# Substitutions in a nanobody designed against an Arthrobacter HPr protein

The target is an HPr family phosphocarrier protein from an unclassified Arthrobacter.

Target sequence: MYTRKATVAASVGLHARPAAVFVRAVNQTGLPVTLTKDGTAIVDGRSLLEVMSADFRHGTVVEIAVGTCDADEKAIRKAVDHLADLLHTDLTDPS

Starting nanobody, numbered sequentially along its chain: QVQLVESGGGLVQAGASLRLSCAASGSIETYKIWSMGWYRQAPGKQRELVAAIIVEINLINYADSVKGRFTISRDRAKNMVYLQMNSLKPEDTAVYYCNFLLRYGKRMTFSWGQGTQVTVSS

The two are predicted to dock like this:
Amino acid sequence: MYTRKATVAASVGLHARPAAVFVRAVNQTGLPVTLTKDGTAIVDGRSLLEVMSADFRHGTVVEIAVGTCDADEKAIRKAVDHLADLLHTDLTDPS
Amino acid sequence: QVQLVESGGGLVQAGASLRLSCAASGSIETYKIWSMGWYRQAPGKQRELVAAIIVEINLINYADSVKGRFTISRDRAKNMVYLQMNSLKPEDTAVYYCNFLLRYGKRMTFSWGQGTQVTVSS
Repeated sequence: MYTRKATVAASVGLHARPAAVFVRAVNQTGLPVTLTKDGTAIVDGRSLLEVMSADFRHGTVVEIAVGTCDADEKAIRKAVDHLADLLHTDLTDPS
Repeated sequence: QVQLVESGGGLVQAGASLRLSCAASGSIETYKIWSMGWYRQAPGKQRELVAAIIVEINLINYADSVKGRFTISRDRAKNMVYLQMNSLKPEDTAVYYCNFLLRYGKRMTFSWGQGTQVTVSS
């Protein structure tokens, strides 16, 4: 199974607007994206509530994976890499 | 700043087709486009994803309710995104919004259009 680690760059962590931007990007993939940190409980990346409740703070290393689905492996790898790159940005809404 | 303008909405009968277009203007060339998408909002409902293209990886996703009927496409040279809507149903009645996710350096922002009304009568 392809996974990737990424460090949360947003200064406020994955809360409020950064969380909303990230979850929107996850939902645009149409894939069952999961997030974990330090081997703790698996977080559903499609759920804004779960992402905010997991408290992914600035500097947290998050492991991104995709659960069971019928998408091809190459598309999964590209989506995971794309979302990892997104975590390395300062996720904001337009003013 | 980036401005998005939707067009192509209207009133049609069930079974008909419509093609929505979204044009980006303003300082669009200063951004890297990460995704382009269509959302819709029916009266009394929350805005929902209809279709999206994740540009750099060319990943296309559709909501289950429109698979096989709707097709998203883009014109890279003109920074346009389209939604071809076939076999329209009364349930497709909504305001349709265009959305771009844009990157400038380390910042991510998104832009929304004003929306275009699609009304499908039985």

All structures and binding effects here are computed rather than measured, and may be mistaken.

## Design 1

The CDR3 substitution p.Gly105Arg is predicted to be neutral. Neither glycine nor arginine keeps a stable contact with the target, so the added charge appears to find no partner. The starting nanobody remains the working design.

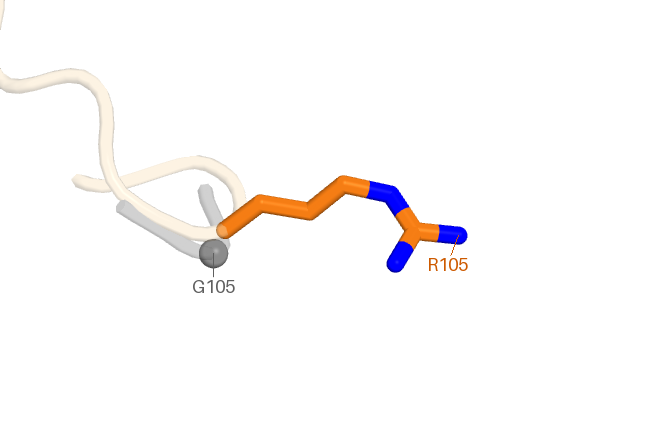
Close-up of p.Gly105Arg with the old side chain gray and the new one orange; target residues, blue in these views, are too distant to be drawn. Here and below, any dashes link polar atoms that lie close in one sampled model; the text counts only contacts that most of the models share.

## Design 2

In CDR1, p.Ile33Val is predicted to be neutral. The side chain loses one carbon at a position that makes no lasting contact with the target before or after. The working design is unchanged.

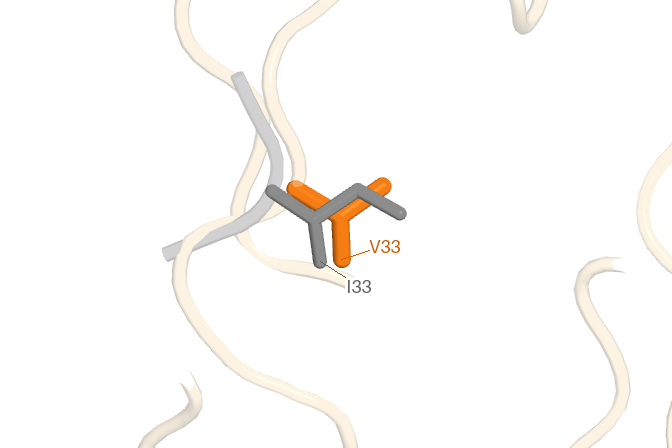
Close-up of p.Ile33Val, with no target residue near enough to be drawn.

## Design 3

The CDR3 pair p.Arg103Lys + p.Tyr104Arg is predicted to be beneficial. Lys103 only grazes target Thr89, as the arginine did, and position 104 has no persistent contact with either side chain. The contacts therefore do not explain the gain, and neither substitution can be credited alone. Both enter the working design.

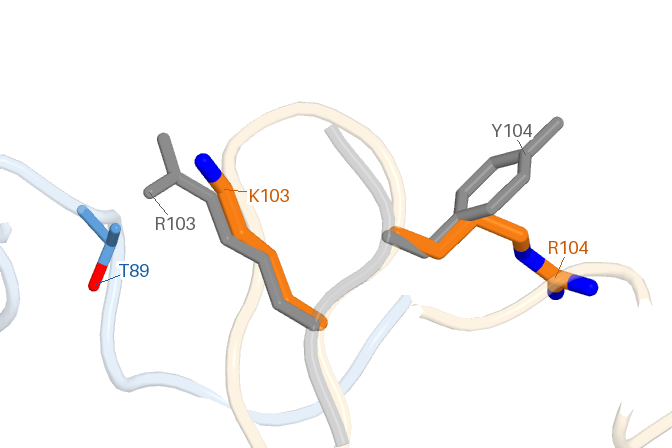
Close-up of p.Arg103Lys + p.Tyr104Arg with target Thr89.

## Design 4

Combining p.Ser35Asp + p.Asn61Gly is predicted to be strongly deleterious. In the working design, Ser35 in CDR1 hydrogen-bonds to target Gln28, while Asn61 in CDR2 bonds to that residue's backbone and rests against target Thr29 and Gly30. The variant docks differently, with Asp35 contacting target Ala16 and bonding to its backbone, and Gly61 brushing target Leu49. The polar contacts around Gln28 may help fix the nanobody's orientation. The pair is discarded.

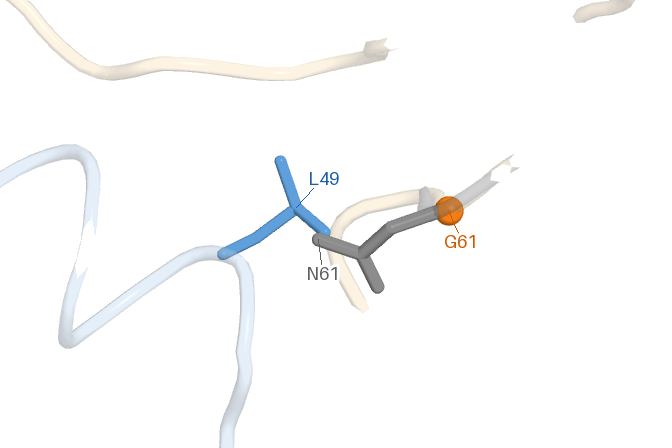
Close-up of p.Asn61Gly with target Leu49, the old binder overlaid on the new pose.

## Design 5

For p.Phe110Gln in CDR3, the predicted effect is strongly deleterious. The phenylalanine ring lies against target Val21, Arg24, Ala25 and Gln28, a helical surface with considerable aliphatic character. Glutamine exchanges this packing for a hydrogen bond to Arg24. Binder Ile54 gains contact with Gln28, but binder Asn99 loses its hydrogen bond to it. A polar bond seems a poor replacement for the ring's broad coverage, and Phe110 stays.

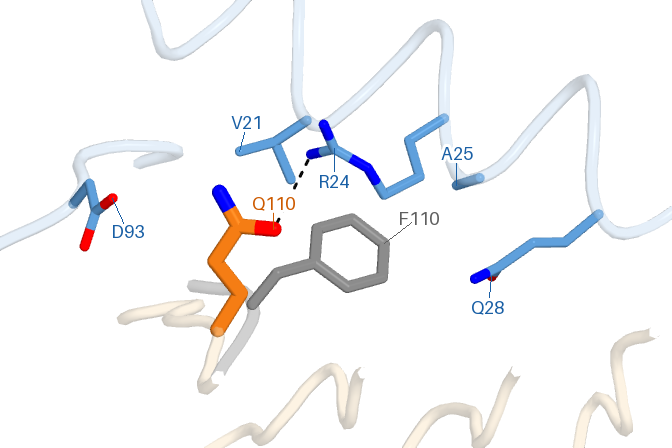
Close-up of p.Phe110Gln with target Val21, Arg24, Ala25, Gln28 and Asp93.

## Design 6

Together, p.Trp34Leu + p.Lys106Gly + p.Phe110His are predicted to be strongly deleterious. In the working design, Trp34 in CDR1 contacts target His82 and Asp85, Lys106 in CDR3 pairs its backbone with that of target Asp90, and Phe110 covers the patch around target Val21. The variant cannot be placed reliably on the target, so its contacts are unknown. Histidine's smaller, more polar ring may suit that patch poorly, although this design does not isolate it. The combination is not kept.

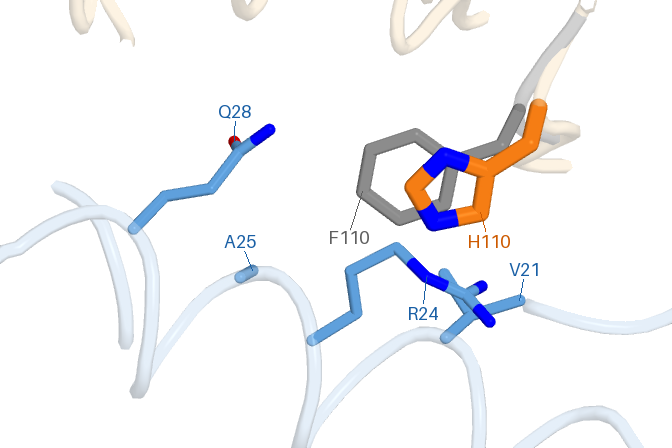
Close-up of p.Phe110His with target Val21, Arg24, Ala25 and Gln28, the variant overlaid on the earlier design's pose.

## Design 7

On its own, p.Met108Ala in CDR3 is predicted to be strongly beneficial. Methionine contacts target Leu86, Thr89 and Leu91 and forms a backbone hydrogen bond with target Asp90. Alanine retains only the Thr89 side-chain contact and pairs its backbone with target Thr92, while binder Trp34 also comes to touch Thr89. A short side chain may let CDR3 settle more comfortably along this target loop, despite offering less hydrophobic surface. Ala108 joins the working design.

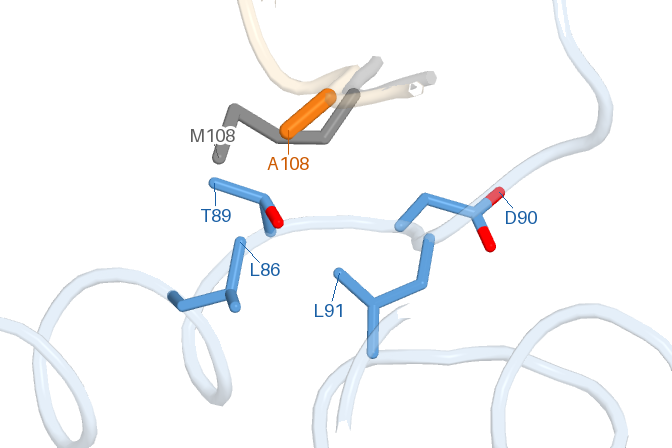
Close-up of p.Met108Ala with target Leu86, Thr89, Asp90 and Leu91.

## Design 8

The pair p.Tyr31Phe + p.Ala108Tyr is predicted to be strongly deleterious. Position 31 in CDR1 loses a faint contact with target Ser95. Tyr108 reaches target Leu86 and Thr89 but lacks the backbone bond to target Thr92. Binder Trp34 also loses target Asp85, Leu86 and Thr89, although binder Ile54 gains target Gln28. Crowding by the new ring is plausible, but cannot be separated from the change at 31. Neither substitution is kept.

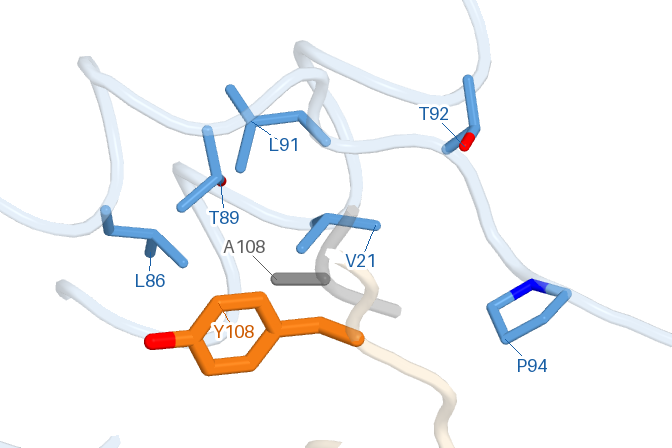
Close-up of p.Ala108Tyr with target Val21, Leu86, Thr89, Leu91, Thr92 and Pro94.

## Design 9

At the same positions, p.Tyr31Trp + p.Ala108Ile is predicted to be strongly deleterious. Trp31 has no stable target contact. Ile108 keeps the backbone bond to target Thr92 and touches target Leu86, Thr89 and Leu91, but binder Leu101 loses its hold on Leu86. Bulk at 108 may displace neighboring binder residues, though position 31 again changes alongside it. The working design keeps Tyr31 and Ala108.

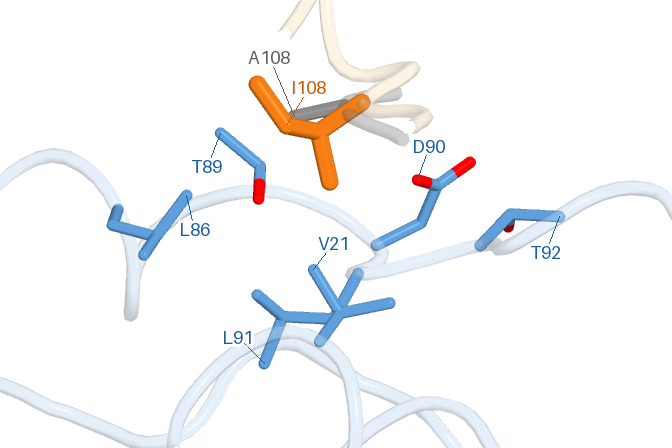
Close-up of p.Ala108Ile with target Val21, Leu86, Thr89, Asp90, Leu91 and Thr92.

## Design 10

The set p.Trp34Leu + p.Lys106Gly + p.Thr109Gly is predicted to be beneficial, and becomes the working design. Leu34 only skims target His82 and Leu86, where tryptophan lay against these residues as well as Asp85 and Thr89. Gly106 preserves the backbone bond to target Asp90, which needs no side chain. Gly109 gives up threonine's contact with target Asp93 and its bonds to the Thr92 and Asp93 backbone, and lightly touches target Val21, Thr92 and Pro94.

Elsewhere, binder Tyr31 gains target Pro94, Lys103 settles against target Thr89, and Arg104 bonds to the backbone of target Ser95. The glycines may help CDR3 conform to the target's C-terminal tail, but no substitution is isolated. The first two also occur in design 6, which casts suspicion on His110 there, although positions 108 and 109 differ too.

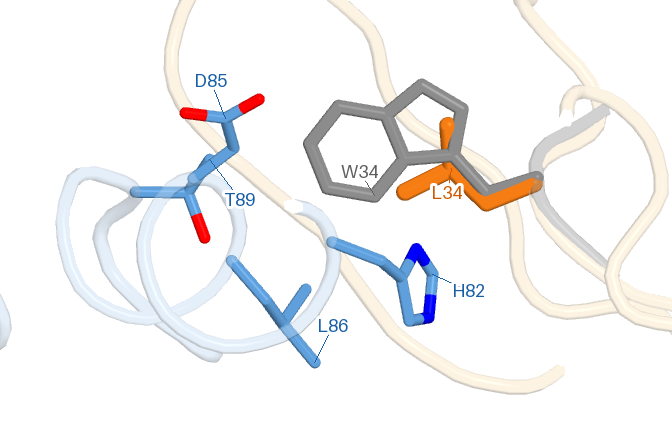
Close-up of p.Trp34Leu with target His82, Asp85, Leu86 and Thr89.

## Design 11

Within CDR3, p.Leu101Phe + p.Lys103Glu + p.Ala108Ser is predicted to be strongly deleterious. Leu101 previously met target Leu86, Lys103 and Ala108 met target Thr89, and Ala108 paired with the backbone of target Asp90 and Thr92. The nanobody now adopts another pose, with Phe101 against target Val12 and His15 and the other two residues grazing Val12. Added bulk, added polarity or a negative charge near the acidic tail could each contribute. None is carried forward.

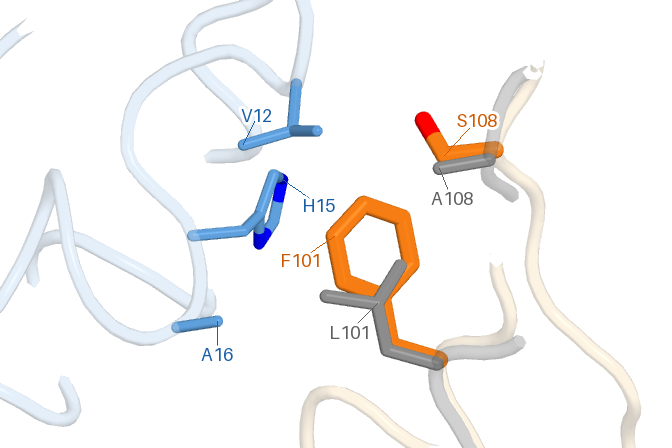
Close-up of p.Ala108Ser + p.Leu101Phe with target Val12, His15 and Ala16, the old binder overlaid on the new pose.

## Design 12

The effect of p.Met36Val in CDR1 is predicted to be neutral. Neither residue engages the target consistently, and binder Arg104 loses its packing against target Ser95 without apparent cost. Met36 is retained.

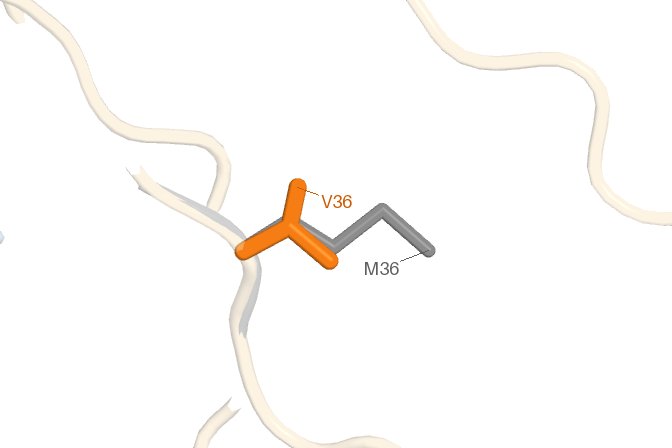
Close-up of p.Met36Val, with no target residue near enough to be drawn.

## Design 13

In CDR2, p.Ile54Arg + p.Asn61Asp is predicted to be strongly deleterious. Ile54 normally contacts target Thr29 and His82, and Asn61 bonds to the backbone of target Asn27 and Gln28. No dependable pose emerges for the variant. Arginine puts a charge where an aliphatic group sat, and aspartate cannot donate hydrogen bonds to backbone carbonyls as asparagine can, so either may be responsible. The working design stands.

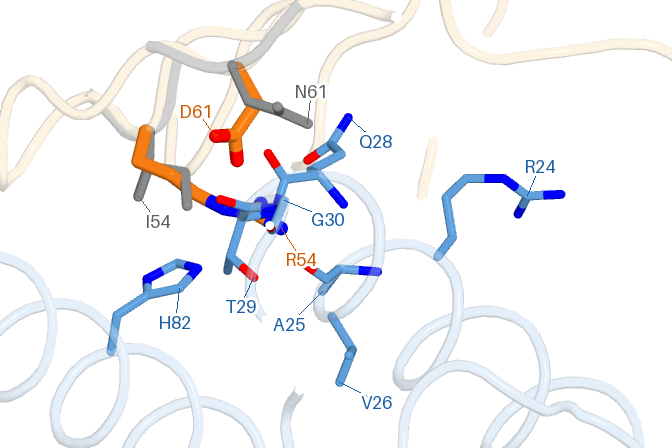
Close-up of p.Ile54Arg + p.Asn61Asp with target residues including Gln28, Thr29, Gly30 and His82, the variant overlaid on the earlier design's pose.

## Design 14

Also in CDR2, p.Ala52Lys is predicted to be strongly deleterious. Alanine sits directly against target Gln28, whereas the lysine variant has no well-defined placement. There is probably too little room here for a long, charged side chain. Ala52 stays.

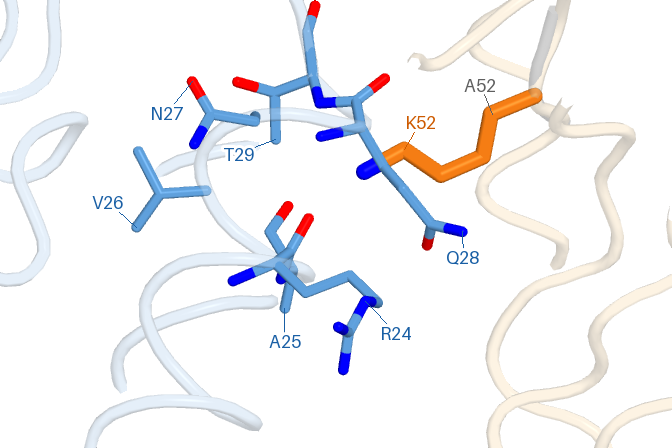
Close-up of p.Ala52Lys with target Arg24 through Thr29, the variant overlaid on the earlier design's pose.

## Design 15

The substitution p.Phe110Ser is predicted to be deleterious. Like glutamine, serine hydrogen-bonds to target Arg24 but gives up the ring's packing, here against target Val21, Arg24 and Gln28. Binder Ile54 and Ile57 gain target Gln28 and His82, respectively, while Asn61 loses its bonds to the target backbone and its contact with Gly30. This supports the inference that position 110 needs nonpolar coverage, and phenylalanine is kept.

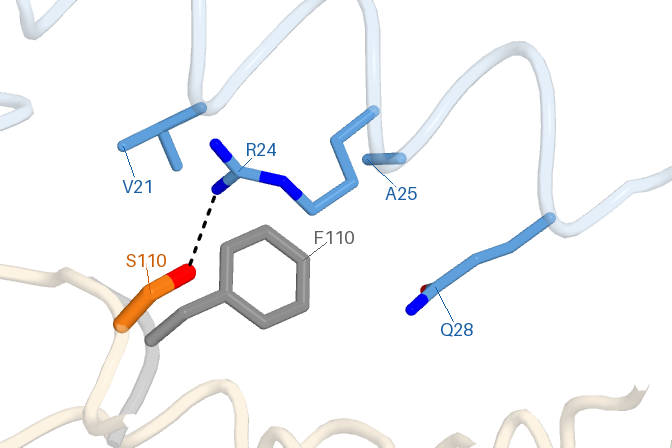
Close-up of p.Phe110Ser with target Val21, Arg24, Ala25 and Gln28.

## Design 16

Jointly, p.Asn99Asp + p.Leu101Ile + p.Lys103Arg in CDR3 are predicted to be strongly deleterious. Asp99 turns a marginal contact with target Arg24 into a salt bridge, Ile101 leaves target Leu86 for Arg24 and Ala25, and Arg103 still meets target Thr89. Among other shifts, binder Ile57 trades target Ala79 for His82, and Asn61 loses target Asn27 and Gly30. The salt bridge apparently does not offset these rearrangements, and the set is dropped.

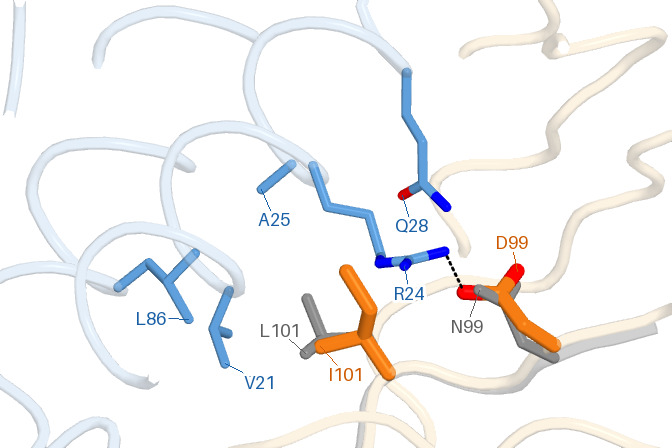
Close-up of p.Leu101Ile + p.Asn99Asp with target Val21, Arg24, Ala25, Gln28 and Leu86.

## Design 17

For p.Ser35Lys + p.Leu101Ile + p.Phe110Tyr, the prediction is a strongly deleterious effect. The original residues supply a hydrogen bond to target Gln28, packing against target Leu86 and coverage of the target Val21 patch, respectively. The variant's pose is too uncertain to assign contacts. A long lysine, altered branching or an added hydroxyl could each disturb a close fit. The working design is unchanged.

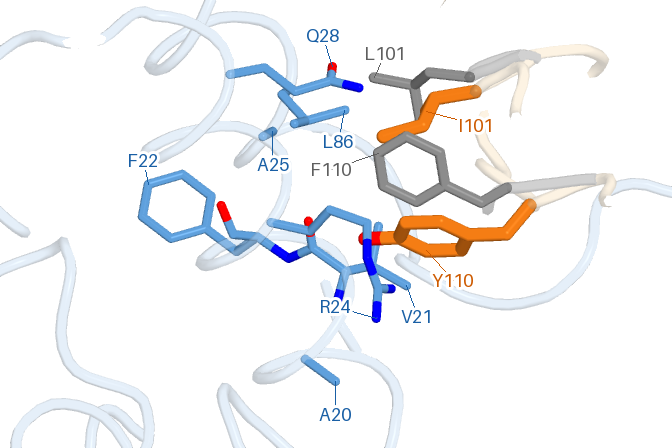
Close-up of p.Phe110Tyr + p.Leu101Ile with target residues including Val21, Arg24, Gln28 and Leu86, the variant overlaid on the earlier design's pose.

## Design 18

In CDR2, p.Ile54Leu is predicted to be neutral. Leucine maintains the contacts with target Thr29 and His82 and adds target Gln28. The site seems to accept either aliphatic shape, and Ile54 remains.

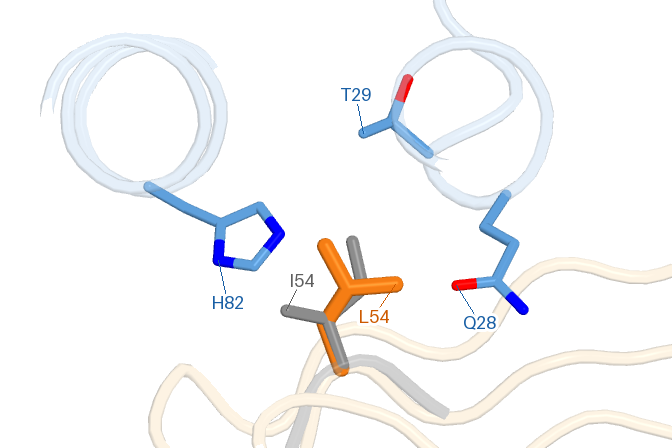
Close-up of p.Ile54Leu with target Gln28, Thr29 and His82.

## Design 19

The combination p.Leu34Tyr + p.Gly37Leu + p.Leu102Phe is predicted to be strongly deleterious. Leu34 and Gly37 in CDR1 lightly touch target His82/Leu86 and Gln28, respectively, and Leu102 in CDR3 grazes target Pro94. The variant shifts to a different pose, with Tyr34 against target Val12 and the other two residues making no lasting contact. Added bulk may obstruct the original fit, perhaps at 37, since position 34 earlier accommodated tryptophan. The substitutions are not adopted.

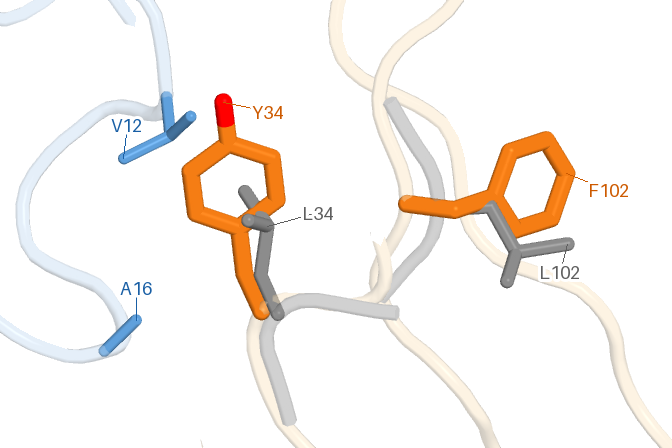
Close-up of p.Leu34Tyr + p.Leu102Phe with target Val12 and Ala16, the old binder overlaid on the new pose.

## Final design and target preferences

Design 10 is the best overall. It carries p.Trp34Leu + p.Arg103Lys + p.Tyr104Arg + p.Lys106Gly + p.Met108Ala + p.Thr109Gly, has a confidently modelled interface, and is predicted to bind much better than the starting nanobody.

Final sequence: QVQLVESGGGLVQAGASLRLSCAASGSIETYKILSMGWYRQAPGKQRELVAAIIVEINLINYADSVKGRFTISRDRAKNMVYLQMNSLKPEDTAVYYCNFLLKRGGRAGFSWGQGTQVTVSS

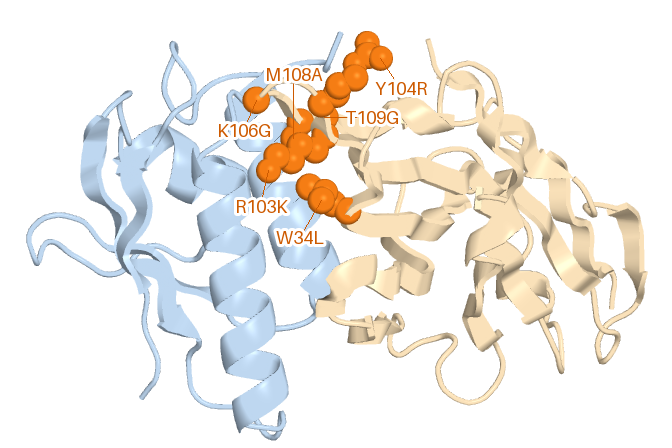
The whole final complex, with the target pale blue, the binder pale orange and side chains that differ from the start shown as orange spheres.

On the target helix bearing Val21, Arg24 and Gln28, the predictions favor a nonpolar ring at binder 110, with framework Tyr39 and Trp112 also against Arg24. Around target Gln28, they favor keeping the small Ala52 and the neutral hydrogen-bonding residues Ser35, Tyr39 and Asn61. Isoleucine or leucine at binder 54 suits target Thr29 and His82. Binder Ile57, Leu59 and Leu101 provide further aliphatic contact with target Lys78/Ala79, Thr29 and Leu86, respectively.

Along the target's tail, from Thr89 to Ser95, the predictions favor a compact CDR3 that bonds through its backbone. Alanine at 108 has the clearest support, while the glycines at 106 and 109 and the basic residues at 103 and 104 are supported only in combination. The substitutions tried at binder 33, 36 and 105 make little difference.

The predictions argue against polar replacements for Phe110, bulk at 108, and long or charged side chains crowded around target Gln28. They also give no reason to trade established packing for a hydrogen bond or salt bridge to target Arg24.